Side chains at the interface of a minibinder and a fungal MPN domain

A phenylalanine on a helix of the target, a fungal MPN domain-containing protein, was the landmark of this binding site. Acidic residues and an asparagine shared its helix, and leucines and a methionine extended the hydrophobic surface nearby. Variants of a 67-residue minibinder were compared against this site, each made from the best design so far, called the current lead. All structures and binding outcomes were predicted by computer, and none was measured.

Target sequence: MRLPHVLQEQFLSLARPNTLKNIETCGILAGNLKNNVLTITTLILPKQTGTSDTCSTENEEDLFEFQNKHDLLTFGWIHTHPTQSCFLSSVDLHTHCSYQLMLPEAIAIVCSPSQTPNFGIFRLTDPPGLDIISTCRAERAFHTHPDKPIYTDASDTGFIEMINFDVNVVDLR

Starting binder sequence: SEAIKQLFRDDVNDVLAAIKDPNATLAEKEAAAQRFQDALDRYGSQVEPDFLRFSEFFLAHFRFLIR

A model of the two together, with the target as the first chain:
């Protein structure tokens, strides 16, 4: 999967007003597939509602129509932890499970501007993380999962190539 | 294979029409998705691999959306 190196800087700049209020921002990582190569070309900022530790997208049907009109596949998502460290919470694991069920190569990027490390690229382990999360029926947003490695650095399990390529920003907020 | 690509584009248009129709039932949306799935199963080997993978991702995204 090819990833523009400017993505982190651009996303943090677009998220700055919410980050200053301790509010999470999320984005969709979209792009194209050519010769079996997945390239993230586009950062979409959907209409969304954030808190200090969650972010949810709105109007997903409009987002789907927009992506199809522009031949954009969803390759993952990106969100900020304004004050938290670089990790996937239980809420984040369930969110990413949906992306990874649609596309095995899907990635989750976390930006933690006040922490070190300040950037991470993650996926659910498969096995066992994807199966554990996809069958998890816990009703509370923040809950515990079995004591197994549920997620990992995406660079350990797939090729992430950083490219010197501009990202196209689509702001639908 | 151009005729087959047009068949897939027609199925894509049916899926888009179903999601935009405020009167479409879940059953009608599922029927559109199944027609597209059936076409992919039947004719998918007769189109370029990138076109096939794009079509498969589009359908997977739609099925996720209507759940």
């Amino acid at each position: 999967m090819r990833l523009p190196h400017v993505l982190q800087e651009q996303f943090l700049s677009l998220a700055r007003p919410n980050t200053l209020k301790n509010i999470e921002t999320c984005g969709i990582l979209a792009g194209n597939l050519k010769n079996n190569v997945l390239t993230i070309t586009t950062l979409i900022l959907p209409k969304q509602t954030g808190t200090s530790d969650t972010c949810s997208t709105e109007n997903e049907e409009d987002l789907f129509e927009f992506q199809n009109k522009h031949d954009l596949l969803t390759f993952g998502w990106i969100h900020t932890h304004p004050t938290q460290s670089c990790f996937l919470s239980s809420v984040d694991l369930h969110t990413h499970c949906s992306y990874q069920l649609m596309l095995p190569e899907a990635i989750a990027i976390v930006c933690s501007p006040s922490q070190t490390p300040n950037f991470g690229i993650f996926r659910l382990t498969d096995p066992p993380g994807l199966d554990i999360i996809s069958t998890c029926r816990a009703e509370r947003a923040f809950h515990t999962h079995p004591d197994k490695p549920i997620y990992t650095d995406a660079s350990d399990t797939g090729f992430i190539e950083m490219i010197n390529f501009d990202v196209n920003v689509v702001d639908l907020r | 294979s151009e005729a087959i690509k047009q068949l897939f584009r027609d199925d894509v248009n049916d899926v888009l029409a179903a999601i935009k129709d405020p009167n479409a039932t879940l059953a009608e949306k599922e029927a559109a998705a199944q027609r597209f799935q059936d076409a992919l199963d039947r004719y998918g080997s007769q189109v370029e691999p990138d076109f096939l993978r794009f079509s498969e991702f589009f359908l997977a995204h739609f099925r996720f959306l209507i759940r």

At the start, binder V15, L16 and I19 on helix 1 and F58, H61, F62 and L65 on helix 3 gathered around target F64. Binder F54 and F57 lay against target L73, while binder K20, D50 and R53 made polar contacts. The binder had an F64 of its own, which rested on target S98 and M102.

In trial 1, with I19→M/D50→N in place, the binder was predicted to underperform the starting design by a wide margin. Binder I19 had touched target E61 and F64, and binder D50 had lain against target K34 while hydrogen bonding to the backbone of N35 and N36. The variant could not be placed reliably on the target. Asparagine generally accepts hydrogen bonds less strongly than aspartate, but the effects of the two substitutions could not be separated.

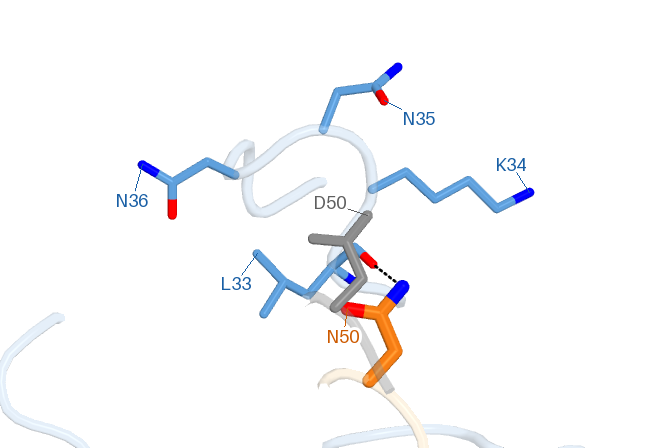
Binder D50→N beside target L33, K34, N35 and N36, with the old side chain in gray, the new one in orange and target residues in blue. Only one of the repeated predictions is pictured each time, with dashes for its possible hydrogen bonds; the text counts only contacts that most of the models share.

Trial 2 tested F62→L: a better binder, by prediction. The phenylalanine on helix 3 had leaned on target F64, whereas the leucine made no consistent contact. Elsewhere, binder R9 gained packing and a backbone hydrogen bond with target N68 and a salt bridge to D71, while packing was lost between binder V15 and target F64 and between binder K20 and target E65. The smaller side chain may have let the helices settle differently. This variant became the current lead.

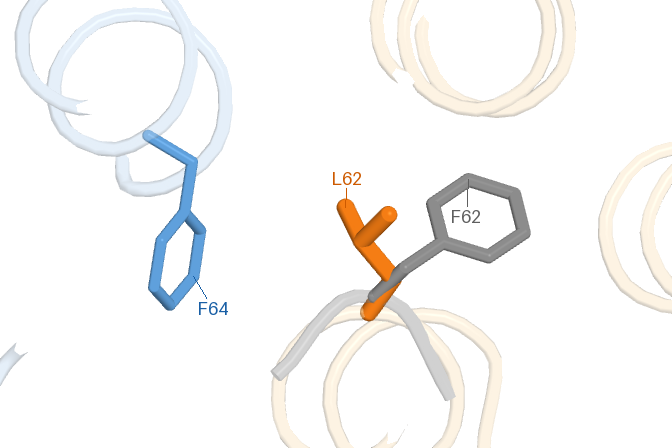
Binder F62→L beside target F64.

In trial 3, R9→P was expected to lower affinity greatly. The substitution removed the arginine that had just engaged target N68 and D71, and no dependable pose emerged. Proline also lacks the amide hydrogen that helical hydrogen bonding requires, so distortion of helix 1 could explain the result as readily as the lost contacts.

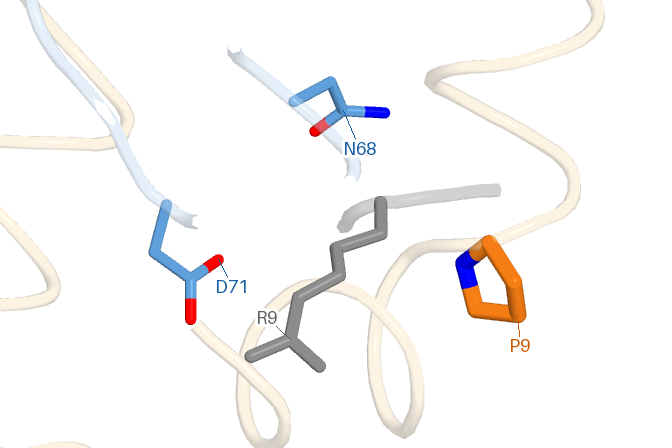
Binder R9→P, overlaid on the earlier pose, with target N68 and D71.

Once R9→T/I19→K was in the sequence in trial 4, predicted affinity was far lower. Threonine was probably too short to reach target N68 and D71 as binder R9 had, while binder I19 had only grazed target E61 in the current lead. A lysine near that glutamate might seem favorable, but the binding arrangement was too uncertain to show what either substitution did.

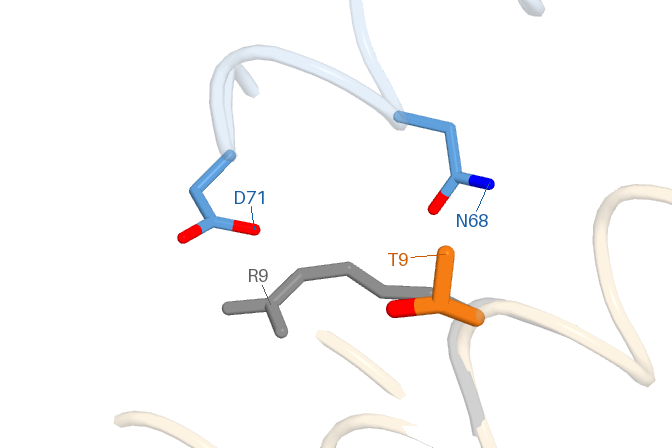
Binder R9→T, overlaid on the earlier pose, with target N68 and D71.

Modelled binding after V12→L, in trial 5, was much weaker. Binder V12 had sat against target N68 from helix 1, and the leucine variant had no well-defined position on the target. Leucine is only one carbon larger and usually suits a helix better than valine, which suggested that limited room was the problem.

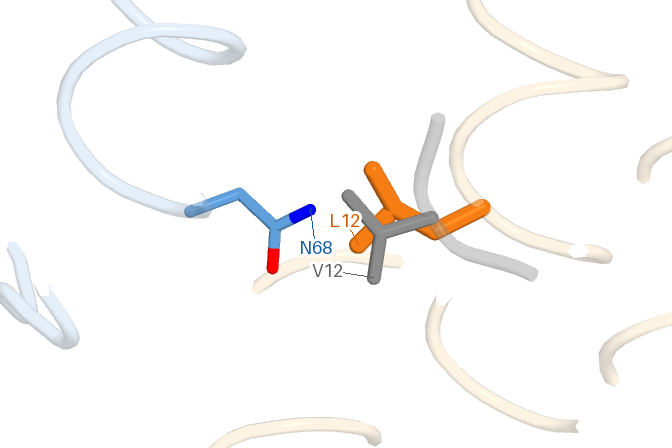
Binder V12→L beside target N68.

With K20→M in place in trial 6, predicted binding fell steeply. Binder K20 had lain along target E61 and formed salt bridges with D62 and E65. The variant gave no trustworthy pose. Because methionine keeps a long, flexible chain but has no charge, the result pointed to the positive charge as the useful feature beside this acidic stretch.

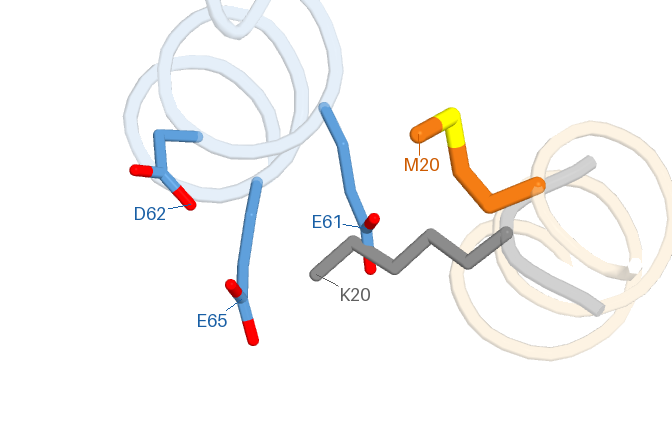
Binder K20→M beside target E61, D62 and E65.

In trial 7, the binder carrying N13→Y/H61→S was predicted to fall far short of the current lead. Binder N13 had hydrogen bonded to target N68, and binder H61 had fitted against target F64, T74 and M102. No reliable complex was obtained. Tyrosine may have crowded the first site and serine may have left a cavity at the second, but neither could be blamed alone.

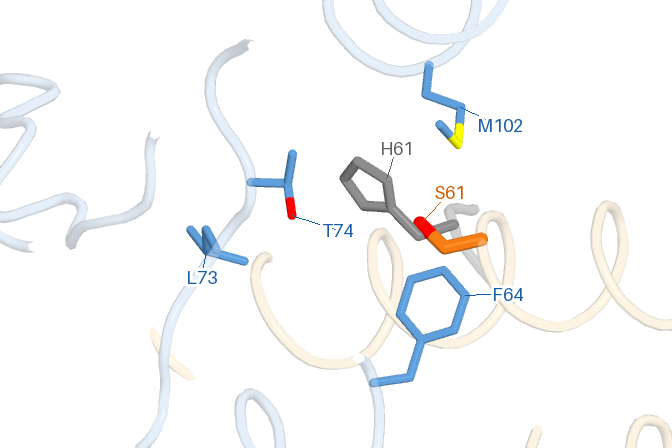
Binder H61→S beside target F64, L73, T74 and M102.

Trial 8 introduced F54→H: a far worse binder in the calculation. From helix 3, binder F54 had covered target D71, L72 and L73, and the histidine variant could not be positioned with confidence. Histidine retains a flat ring but is smaller and more polar, so ring shape alone seemed insufficient for this patch.

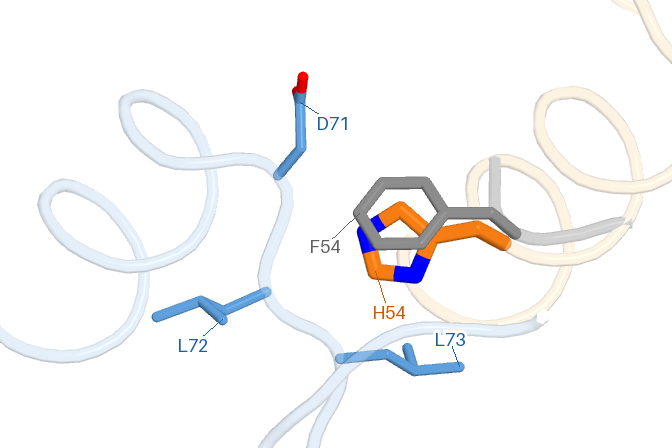
Binder F54→H, overlaid on the earlier pose, with target L33, D71, L72, L73 and F75.

In trial 9, F51→L/A60→L was expected to reduce affinity. Binder position 51 lost its marginal contact with target D71, while the new L60 pressed against target M102, which alanine had only brushed. Binder K5 gained a salt bridge to target D71, and binder R9 lost its packing against target N68. These mixed changes did not clearly explain the decline.

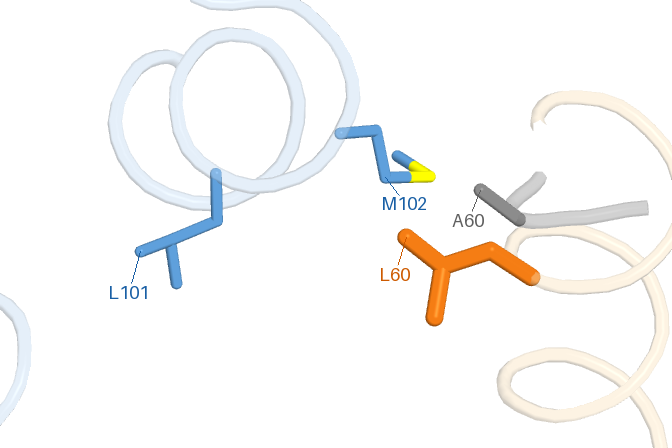
Binder A60→L beside target L101 and M102.

Once R53→H was introduced in trial 10, computed affinity was much lower. Binder R53 had rested on target L33, hydrogen bonded to N36 and formed a salt bridge with E105. Histidine kept the contact with L33 but made neither polar interaction. The reach and charge of arginine therefore appeared to supply something that packing alone could not.

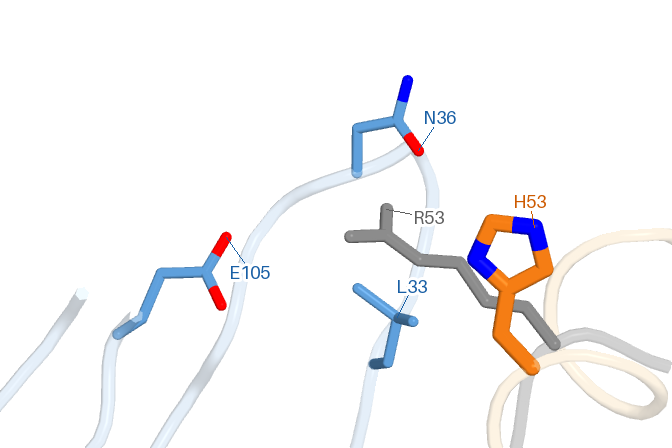
Binder R53→H beside target L33, N36 and E105.

Predicted binding after L16→D, in trial 11, was weaker. Binder L16 had nestled among target E61, F64 and E65. With aspartate the binder adopted a different pose, in which D16 touched target N59 and E61 and hydrogen bonded to the backbone of E60. Its negative charge lay close to that of E61, and this repulsion, together with the lost hydrophobic contact, probably outweighed the new bond.

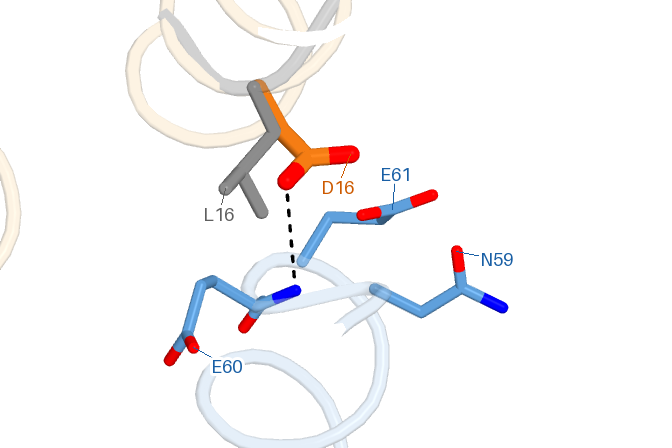
Binder L16→D with target N59, E60 and E61, the old binder overlaid on the new pose.

With R9→K/F54→Q in place in trial 12, modelled binding dropped sharply. The original residues had contacted target N68 and the segment from D71 to L73, and the variant found no convincing pose. Lysine preserved the charge at binder position 9, whereas glutamine removed the hydrophobic ring at 54. The result was consistent with trial 8, although the lysine may also have contributed.

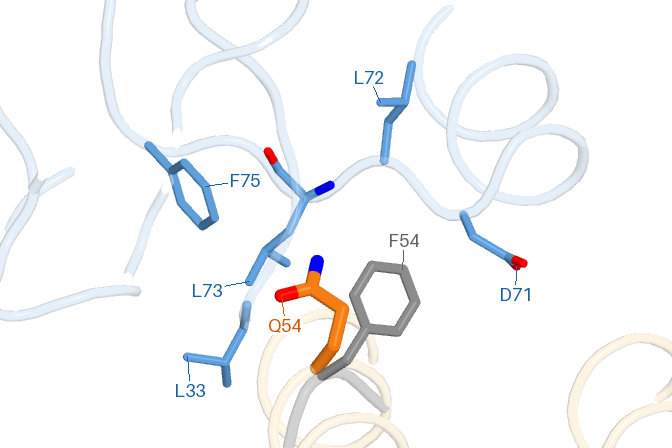
Binder F54→Q, overlaid on the earlier pose, with target L33, D71, L72, L73 and F75.

In trial 13, with R9→L/K20→Y, the binder was predicted to trail the current lead badly. The pair removed two positive charges from helix 1, one paired with target D71 and the other with target D62 and E65. No new contacts could be assigned with confidence. Given trial 6, losing binder K20 might have been enough, so the variant said little about R9.

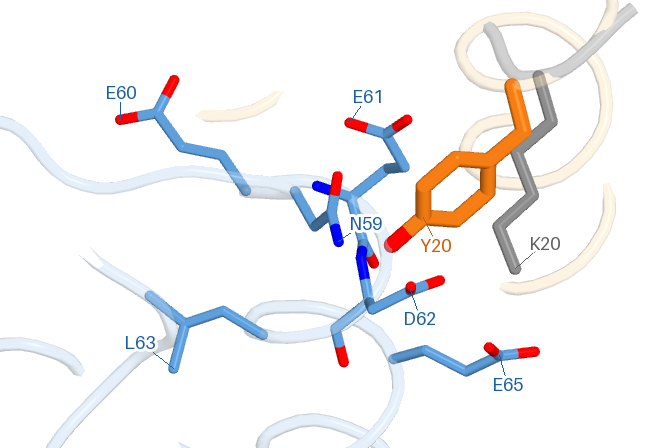
Binder K20→Y, overlaid on the earlier pose, with target N59 through L63 and E65.

Trial 14 made the single substitution N13→H: a much poorer binder, as modelled. The asparagine had hydrogen bonded to target N68, and without it the placement of the binder was uncertain. Histidine can also form hydrogen bonds, but its ring may not have fitted the same geometry, a difficulty that the tyrosine of trial 7 could have shared.

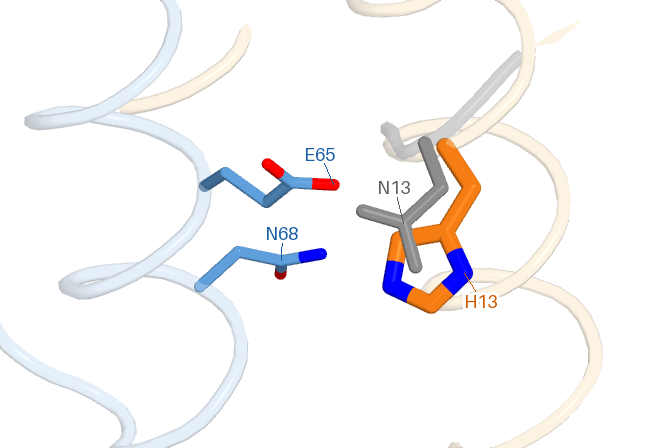
Binder N13→H, overlaid on the earlier pose, with target E65 and N68.

In trial 15, F54→K was expected to weaken affinity severely. Lysine could in principle have paired with target D71, which the phenylalanine had touched along with L72 and L73, but no credible pose resulted. Histidine, glutamine and lysine at binder position 54 had all accompanied large predicted losses, suggesting a need for a broad nonpolar surface there.

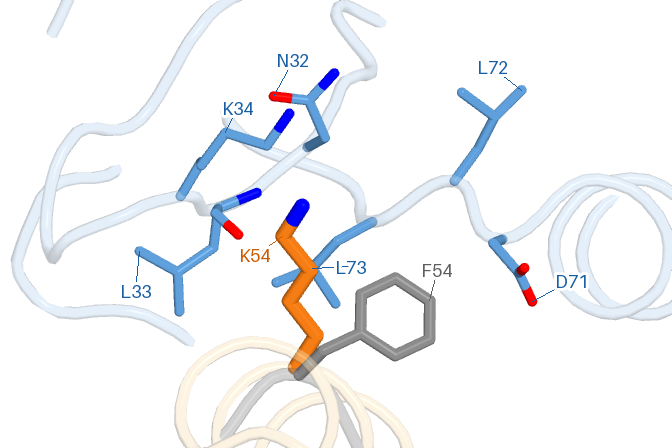
Binder F54→K, overlaid on the earlier pose, with target N32 through K34 and D71 through L73.

Once F58→K was in the sequence in trial 16, predicted affinity was far higher. On helix 3, binder F58 had lain against target F64, Q67 and N68, and lysine replaced that packing with a hydrogen bond to N68. Binder V12 and L62 now reached target F64, and binder D50 gained a hydrogen bond to the backbone of target N36. A flexible polar side chain probably suited the amide of N68 better than a ring did, and may have let its neighbours close in. Binder R9 lost its contacts with target N68 and D71, so these appeared dispensable in this variant, which became the current lead.

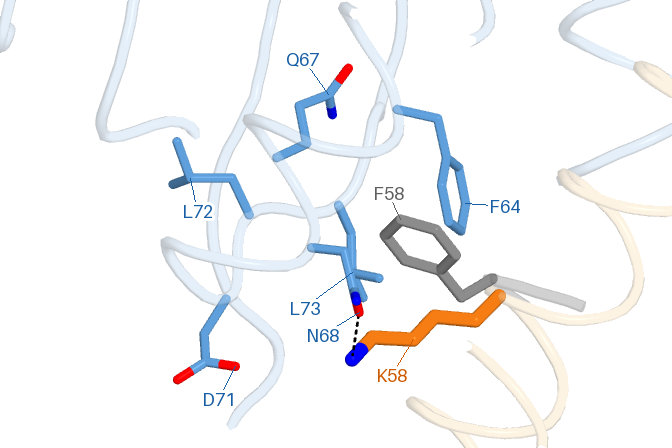
Binder F58→K beside target F64, Q67, N68 and D71 through L73.

In trial 17, computed binding after F64→D in the binder was about the same. The phenylalanine had touched target S98 and M102, and aspartate kept only the contact with M102. The large ring thus seemed to add little near the end of helix 3. The substitution was not carried forward.

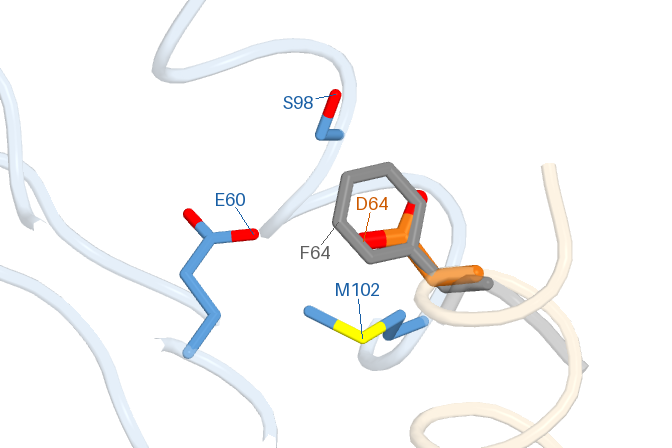
Binder F64→D beside target E60, S98 and M102.

With F57→I/F64→S in the binder in trial 18, predicted binding rose. Isoleucine kept the contacts of binder F57 with target L73 and L103 but gave up T74, and serine kept target M102 but gave up S98. Binder K58 also came to rest on target L73. Smaller side chains may have let helix 3 sit more snugly, though neither substitution was tested alone. Both were kept.

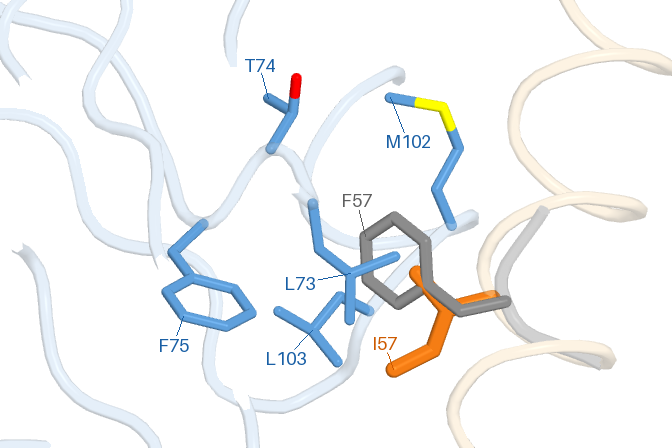
Binder F57→I beside target L73, T74, F75, M102 and L103.

The best design overall was that of trial 18, which carried F57→I/F58→K/F62→L/F64→S. It was predicted to bind far better than the starting design, and its interface was modelled with confidence.

Final binder sequence: SEAIKQLFRDDVNDVLAAIKDPNATLAEKEAAAQRFQDALDRYGSQVEPDFLRFSEIKLAHLRSLIR

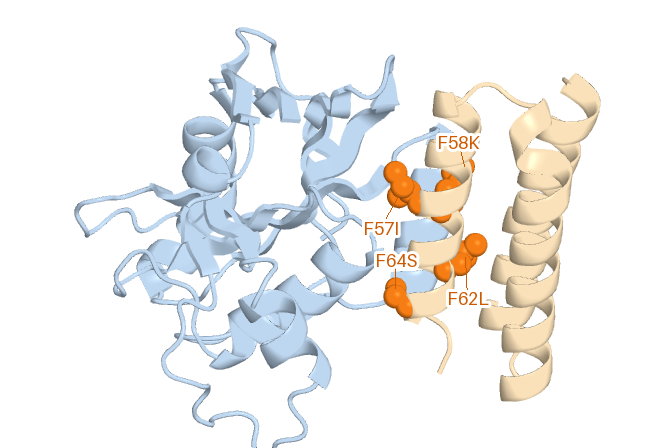
The whole final complex, with the target in pale blue, the binder in pale orange and side chains that differ from the start as orange spheres.

Taken together, the predictions favored a binder that surrounded target F64 with moderately sized, mostly hydrophobic side chains, here V12, L16, H61, L62 and L65. They favored phenylalanine at binder position 54 against target L73, and accommodated isoleucine at 57 against target L73 and L103. Target N68 was best served by hydrogen bonds from binder N13 and K58. Around this core, the preferred design paired binder K20 with target D62 and E65, binder R53 with target N36 and E105, and binder D50 with the backbone of target N35 and N36, although D50 was never changed alone.

The predictions disfavored proline at binder position 9, the bulkier leucine at 12, a ring at 13, a negative charge at 16, loss of the positive charge at 20 or 53, and a polar residue at 54. Binder position 64 tolerated small polar residues. Aromatic bulk had to be judged site by site: the phenylalanine at 54 was worth keeping, whereas predicted binding improved when those at 58 and 62 gave way to lysine and leucine.